The surface that the binder covered on this phage tail assembly chaperone from Neisseria was built from helices and their neighboring loops. It ran from a proline-containing loop, across a stretch of aromatic and aliphatic side chains, to a group of basic residues.

The target sequence was: MAKLTLKPDATFRHTVKIPVPGAEPADVEFEFKARGRKAMKEFTEKHKDGWTADTVLDCVQGWDLEEAFDRQNVEILLDSYPMAVFAVVNGYVEEVFNAREGN

The starting design, a minibinder of 63 residues, was: MTEEEKKILYKELKKLLKDVREAQKATLELVRKGFSEEDVEKIQKEFFKVEMVLMQEILDLED

Predicted structure:
Amino acid sequence: MAKLTLKPDATFRHTVKIPVPGAEPADVEFEFKARGRKAMKEFTEKHKDGWTADTVLDCVQGWDLEEAFDRQNVEILLDSYPMAVFAVVNGYVEEVFNAREGN
Amino acid sequence: MTEEEKKILYKELKKLLKDVREAQKATLELVRKGFSEEDVEKIQKEFFKVEMVLMQEILDLED
Repeated sequence: MAKLTLKPDATFRHTVKIPVPGAEPADVEFEFKARGRKAMKEFTEKHKDGWTADTVLDCVQGWDLEEAFDRQNVEILLDSYPMAVFAVVNGYVEEVFNAREGN
Repeated sequence: MTEEEKKILYKELKKLLKDVREAQKATLELVRKGFSEEDVEKIQKEFFKVEMVLMQEILDLED
């Protein structure tokens, strides 16, 4: 049931397919930070030189993995699954563009 | 830039971004097929750079 508020939700959840070398991708649900258009421009400029654990921490605030969501475990994720950063941030950008542009 | 030129550029950049994202996703599938992760990462970084430029240009046109 749709509800309009003056302070829209600060987060949204989205499942990302994490690439696993030589195997099927693993589904992980992330809690992403919602961003408006100006904030999204700042995000893209801030991370224009590469996507790292800082990038993940800047757009994600939770996940459905058993481990706690924190910098150490994000770094372990990205070390164990090097392509994860691309899948996560691409999923974030796609959802923000689709949700905020309406067209 | 005129309003007409902005509308044309906006539409073309969004179409291009969609095509770039599809190519990026297709390249990620190479990891599943056992291609070199180092080579796939290099390709992903290049798609990322293009994607960031396109997103910034699109957002600028929406202002």

The binder laid two helices against this surface, the first making contact through residues between Lys14 and Arg32, the second through residues between Glu37 and Glu62. Every structure and binding effect described here was computed, and none was measured. Each mutant was made from the best design so far, called the current lead, and compared with it.

The first mutant had glutamate in place of Asp63, the binder's terminal residue, which only grazed the target's Arg37. The mutation was predicted to be neutral and was not kept. Glu63 found no lasting partner, although neighboring Glu62 gained a salt bridge to target Arg100. The length of an acid probably mattered little at this loosely held chain end.

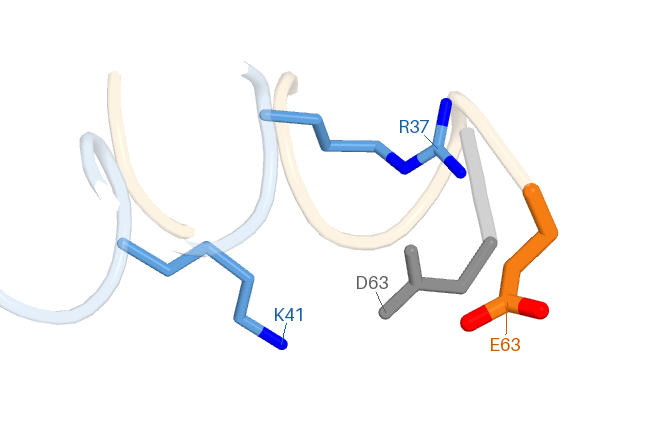
Glutamate in place of Asp63 is shown near target Arg37 and Lys41, with the old side chain gray, the new one orange and the target's residues blue. These views use one predicted model apiece and draw its polar contacts as dashes; a bond that most other predictions lack is treated as absent in the text.

Next came tryptophan in place of Leu28 and glutamate in place of Asp60. On the first helix, Leu28 had rested against target Pro19 and Met83; on the second, Asp60 had formed a salt bridge with target Lys41. This mutant ranked lower. It could not be placed reliably on the target, so no contacts explained the result, and neither mutation could be singled out.

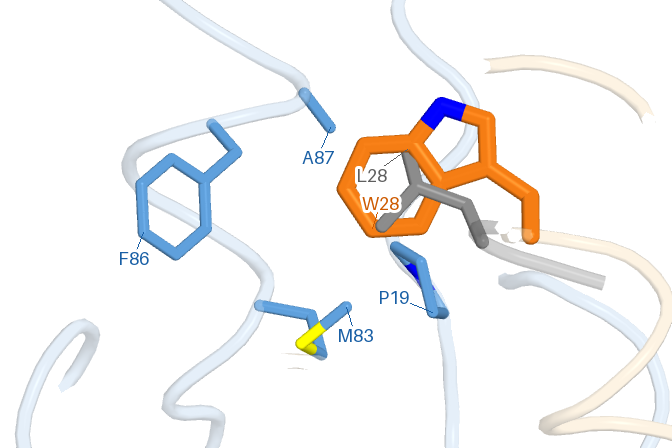
Tryptophan in place of Leu28 is shown with target Pro19, Met83, Phe86 and Ala87.

Tyrosine in place of Gln44 changed a second-helix residue that lay against target Phe86. The modelled interaction stayed about as strong, and the starting design remained the current lead. The tyrosine kept that contact, reached target Met83 and hydrogen-bonded to target Asn90. Additional contacts thus did not guarantee a better design.

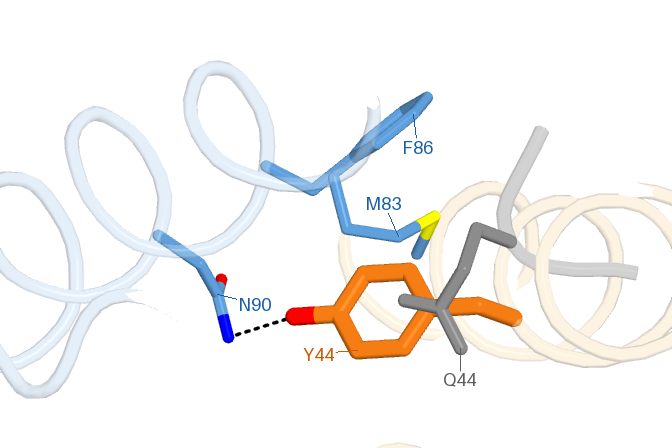
Tyrosine in place of Gln44 appears beside target Met83, Phe86 and Asn90.

The first helix then received phenylalanine in place of Arg21 and glycine in place of Arg32. Arg21 had leaned on target Glu94, while Arg32 had touched target Ala23 and formed a salt bridge with target Glu24. The modelled interaction became far stronger, and this mutant became the current lead, carrying both mutations forward. Phe21 met target Val93 as well as Glu94, and Gly32 made a hydrogen bond between its backbone and that of target Ala23. The ring plausibly covered nonpolar surface better than arginine had, and glycine may have let the target's loop approach more closely. Their separate contributions could not be read from this mutant.

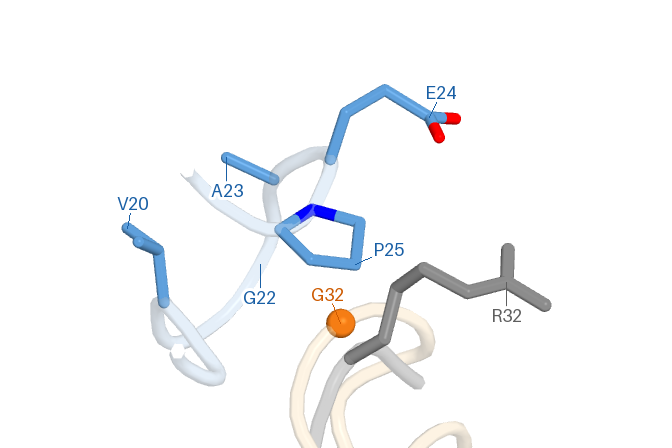
Glycine in place of Arg32 is drawn with target Gly22, Ala23, Glu24 and Pro25.

Another pair put phenylalanine in place of Val31 and tryptophan in place of Glu62. Val31, late in the first helix, had nestled among target Pro19, Pro21 and Met83, with a backbone hydrogen bond to target Gly22. Glu62 had contacted target Arg37 and paired with target Arg100. The mutant underperformed by a wide margin in silico. Trp62 spread over target residues including Met40, Val96 and Phe97 but gave up the salt bridge, while Phe31 merely brushed target Pro82. Losses at either end could have been responsible.

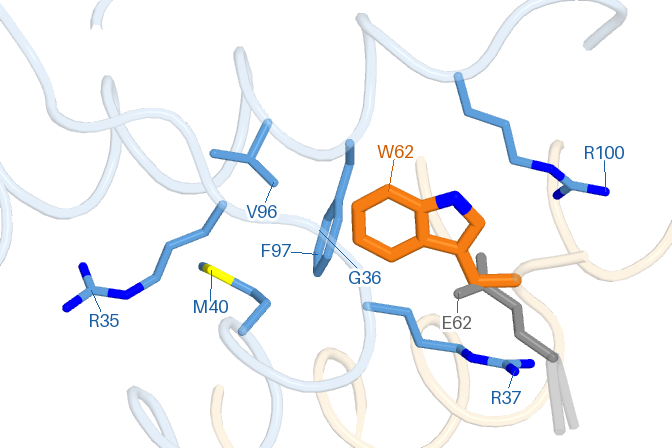
Tryptophan in place of Glu62 is shown among target Arg37, Met40, Val96, Phe97 and Arg100.

Phenylalanine in place of Val31 was then tested alone, at the same site beside the target's prolines. It ranked far lower than the current lead, so this mutation needed no help from Trp62 to cause a large drop. The ring still touched target Pro19, Pro21 and Met83, but the backbone hydrogen bonds to target Gly22 and Ala23 disappeared. Its bulk probably held the two backbones apart.

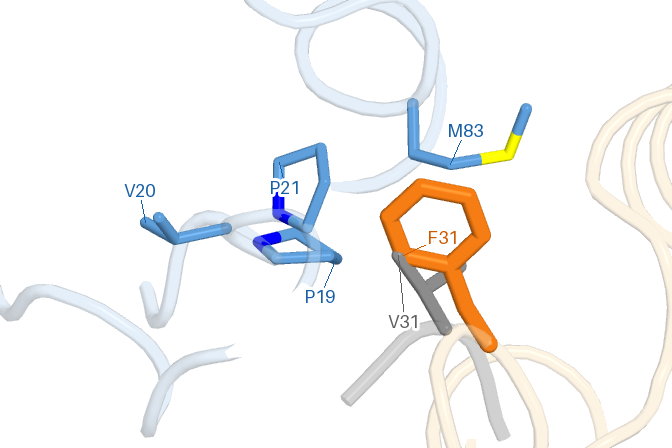
Phenylalanine in place of Val31 appears with target Pro19, Val20, Pro21 and Met83.

Histidine in place of Phe21 altered the ring that lay over target Val93 and Glu94. The modelled interaction got weaker. Histidine retained both neighbors and added a hydrogen bond to target Asn98, which suggested that a polar bond did not compensate for a smaller, less hydrophobic ring.

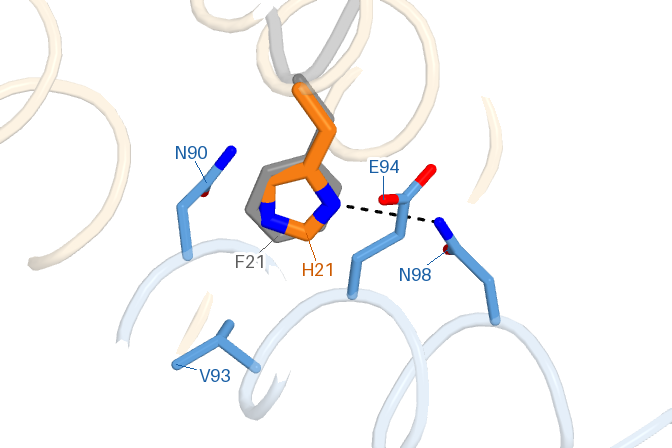
Histidine in place of Phe21 is drawn with target Asn90, Val93, Glu94 and Asn98.

Near the start of the second helix, aspartate in place of Glu37 shortened a side chain that rested on target Pro21. This was predicted to be deleterious. Asp37 hardly reached target Pro21 or Met83, and binder Val31 and Gly32 lost their backbone hydrogen bonds to the loop. With charge unchanged, the likely issue was reach: glutamate may have helped to position that loop.

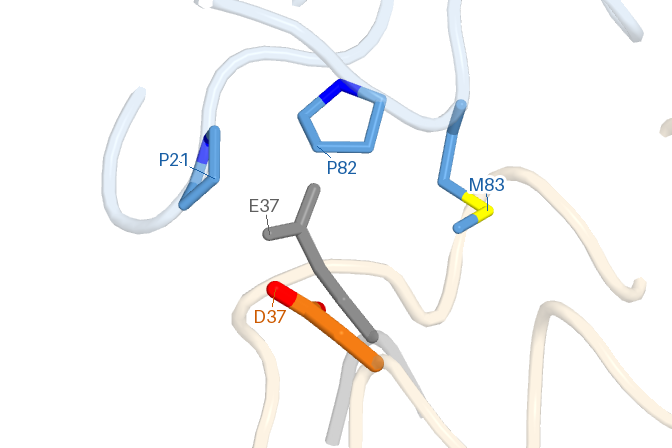
Aspartate in place of Glu37 is shown near target Pro21, Pro82 and Met83.

Aspartate in place of Phe48 was combined with histidine in place of Glu62. Phe48, midway along the second helix, had lain along the target loop from Lys48 to Trp51, and Glu62 had engaged target Arg37 and Arg100. Together they were predicted to destabilize the complex greatly. Asp48 touched target Trp51 and Phe86 but left the rest of that loop, and His62 only skimmed the arginines. Both the lost aromatic cover and the lost salt bridge were plausible causes.

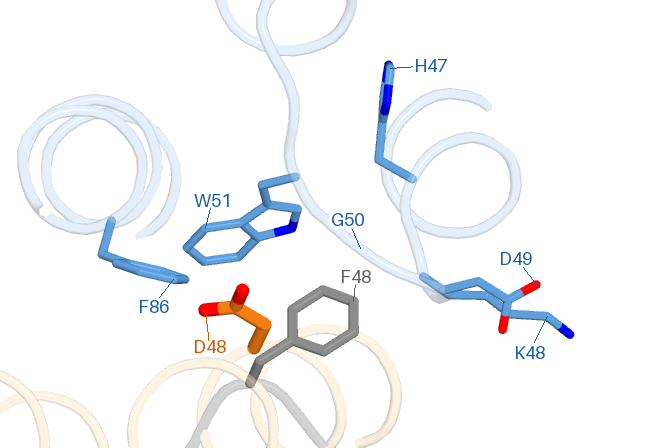
Aspartate in place of Phe48 appears with target residues His47 through Trp51 and Phe86.

The following mutant carried phenylalanine in place of Leu17, a first-helix neighbor of target Phe97, and serine in place of Asp60, the partner of target Lys41. It ranked much lower. Phe17 contacted target Val93, Phe97 and Asn98, whereas Ser60 scarcely met the lysine, and binder Asp63 lost a salt bridge to target Arg37. Reduced charge pairing or crowding by the ring might have accounted for the drop.

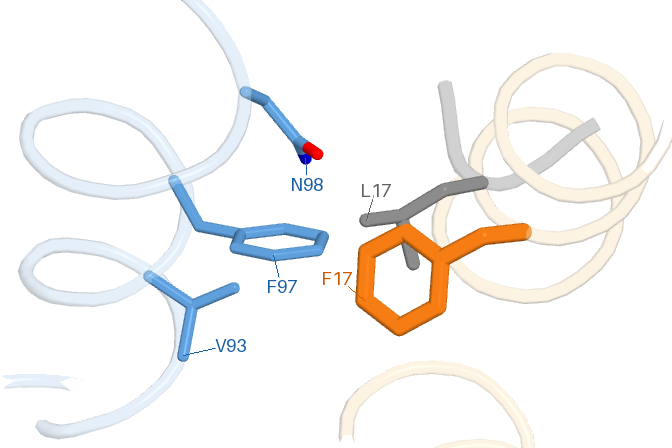
Phenylalanine in place of Leu17 is drawn beside target Val93, Phe97 and Asn98.

Asparagine in place of Phe21 returned to the position over target Val93 and Glu94. In silico, the mutant underperformed the current lead. Asn21 hydrogen-bonded to target Asn90 and stayed against Glu94, but no longer reached Val93. As with histidine, a new hydrogen bond seemed a poor exchange for phenylalanine's nonpolar surface.

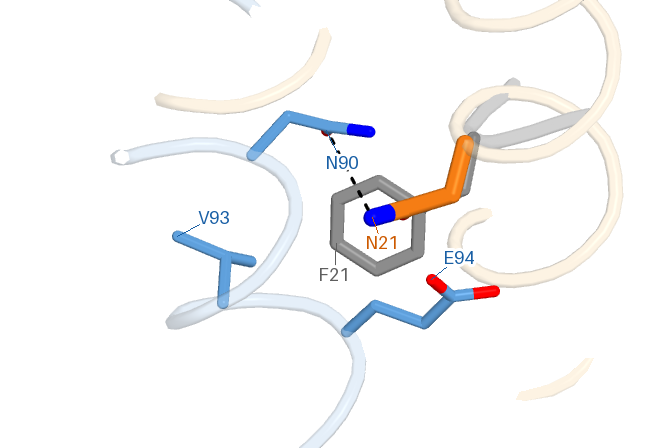
Asparagine in place of Phe21 is shown with target Asn90, Val93 and Glu94.

Lysine in place of Gly32 came with alanine in place of Glu51. Gly32 had bonded to the backbone of target Ala23, while Glu51, on the second helix, had made only glancing contact with target Trp51 and Asn90. The modelled interaction became much weaker. Lys32 formed a salt bridge with target Glu24, as the original arginine had, but lost the backbone bond, and Ala51 had no persistent partner. This fitted a preference for close backbone approach at position 32, although the alanine could also have contributed.

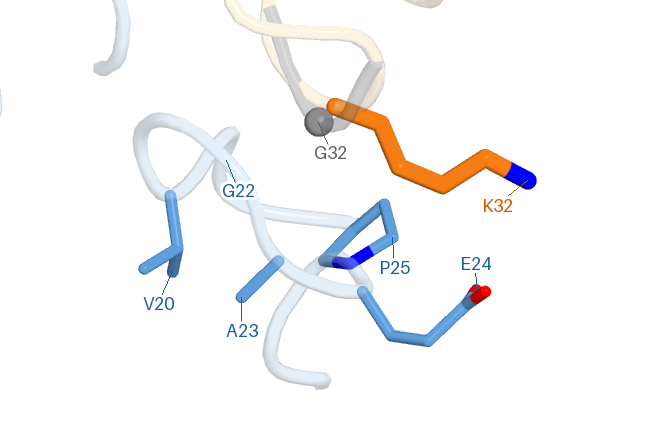
Lysine in place of Gly32 appears beside target Gly22, Ala23, Glu24 and Pro25.

Methionine in place of Glu51 changed only that acid at the fringe of target Trp51 and Asn90. The mutation was predicted to be beneficial, and it joined Phe21 and Gly32 in the current lead. Met51 settled against target Asn90, binder Gln24 and Gln44 gained hydrogen bonds to the same residue, and binder Met52 gained contact with target Trp51. A flexible, uncharged side chain probably filled this space without the cost of drawing a carboxylate out of water.

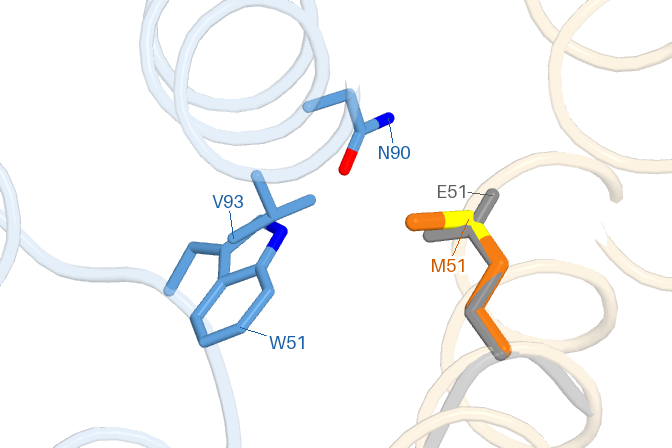
Methionine in place of Glu51 is drawn with target Trp51, Asn90 and Val93.

Aspartate in place of Glu41 trimmed a second-helix side chain that lay across target Met83 and Phe86. The mutant ranked lower. Asp41 kept only the methionine contact, binder Val31 lost touch with target Met83, and binder Gly32 lost its backbone bond. Glutamate's extra methylene group apparently served as packing surface, as the stem of a charged side chain often can.

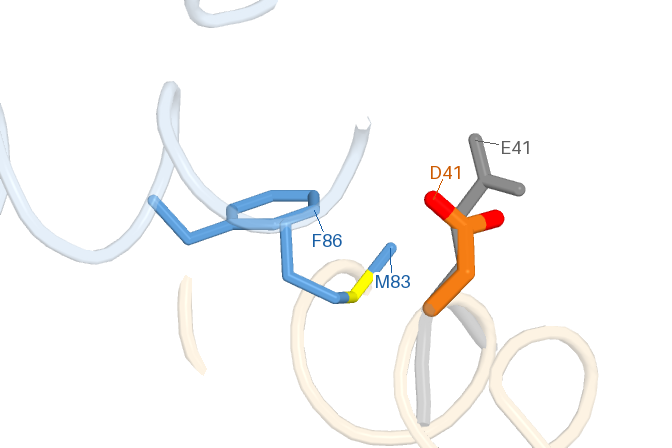
Aspartate in place of Glu41 is shown beside target Met83 and Phe86.

Isoleucine in place of Met52 introduced branching where the second helix met target Thr44, Lys48 and Trp51. The ranking was essentially unchanged, so the current lead kept methionine. Ile52 held on to the lysine and tryptophan, while binder Met55 picked up the threonine, which may have evened out the exchange.

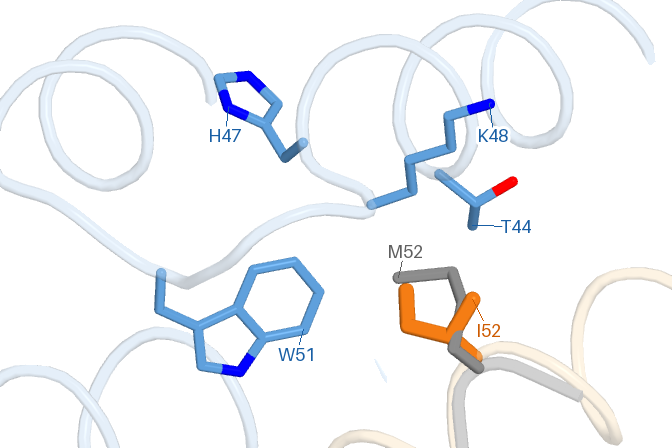
Isoleucine in place of Met52 appears with target Thr44, His47, Lys48 and Trp51.

Aspartate in place of Glu41 recurred alongside phenylalanine in place of Gln56. Glu41 had spanned target Met83 and Phe86, and Gln56 had lightly touched target Thr44 and Glu45. The pair was predicted to be strongly deleterious. Asp41 retained only Phe86, and Phe56 leaned on target Lys41. Binder Val31 lost its backbone bond, and binder Phe48 slipped off target Asp49 and Gly50. Since aspartate alone had cost less, the phenylalanine probably added to the harm, at least in this combination.

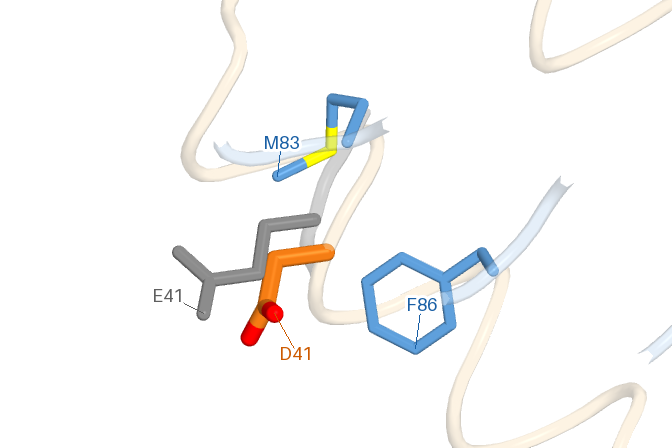
Aspartate in place of Glu41 is drawn in the double mutant with target Met83 and Phe86.

Arginine in place of Glu41 was paired with valine in place of Leu59. Glu41 had covered target Met83 and Phe86, while Leu59, late in the second helix, had sat among target Arg37, Met40, Lys41 and Phe97. A far weaker modelled interaction resulted. Arg41 preserved glutamate's contacts, but Val59 reached only Arg37, and the backbone bonds of binder Val31 and Gly32 were lost. Valine may have underfilled its site, or arginine may have disturbed the nearby target loop; the two effects were not separated.

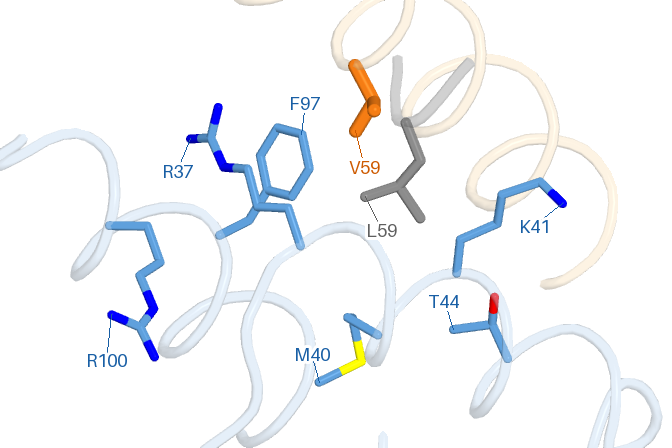
Valine in place of Leu59 is shown among target Arg37, Met40, Lys41 and Phe97.

The best design overall had phenylalanine in place of Arg21, glycine in place of Arg32 and methionine in place of Glu51. It ranked far higher than the starting design, and its interface was predicted with confidence.

Its sequence was: MTEEEKKILYKELKKLLKDVFEAQKATLELVGKGFSEEDVEKIQKEFFKVMMVLMQEILDLED

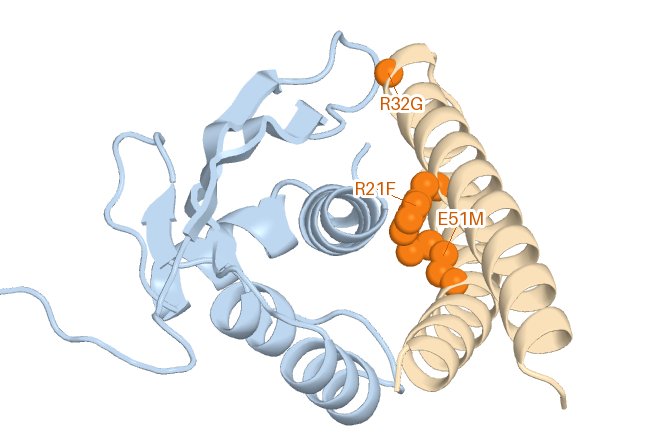
The whole final complex is shown with the target pale blue, the binder pale orange and the side chains that differ from the start as orange spheres.

Taken together, the predictions favored a binder with a nonpolar center: phenylalanine at position 21 over target Val93, and methionine at 51 beside target Asn90, which binder Gln24 and Gln44 held by hydrogen bonds. Around them, binder Leu28 met target Pro19 and Phe86, binder Phe48 and Met52 covered the loop bearing target Trp51, and binder Leu17, Met55, Ile58 and Leu59 surrounded target Phe97. Support for these surrounding residues came mostly from contacts and paired mutations, and isoleucine served about equally at 52.

At the target's proline-containing loop, the predictions favored compact binder residues, valine at 31 and probably glycine at 32, that allowed backbone hydrogen bonds, with glutamate preferred over aspartate at 37 and 41. At the opposite end, the best design kept acids at 60, 62 and 63 facing target Arg37, Lys41 and Arg100. The changes to avoid, as modelled, were a bulky ring at binder position 31, polar replacements at 21 and shortened acids at 37 and 41, along with trading the loop's backbone hydrogen bonds for extra side-chain contacts.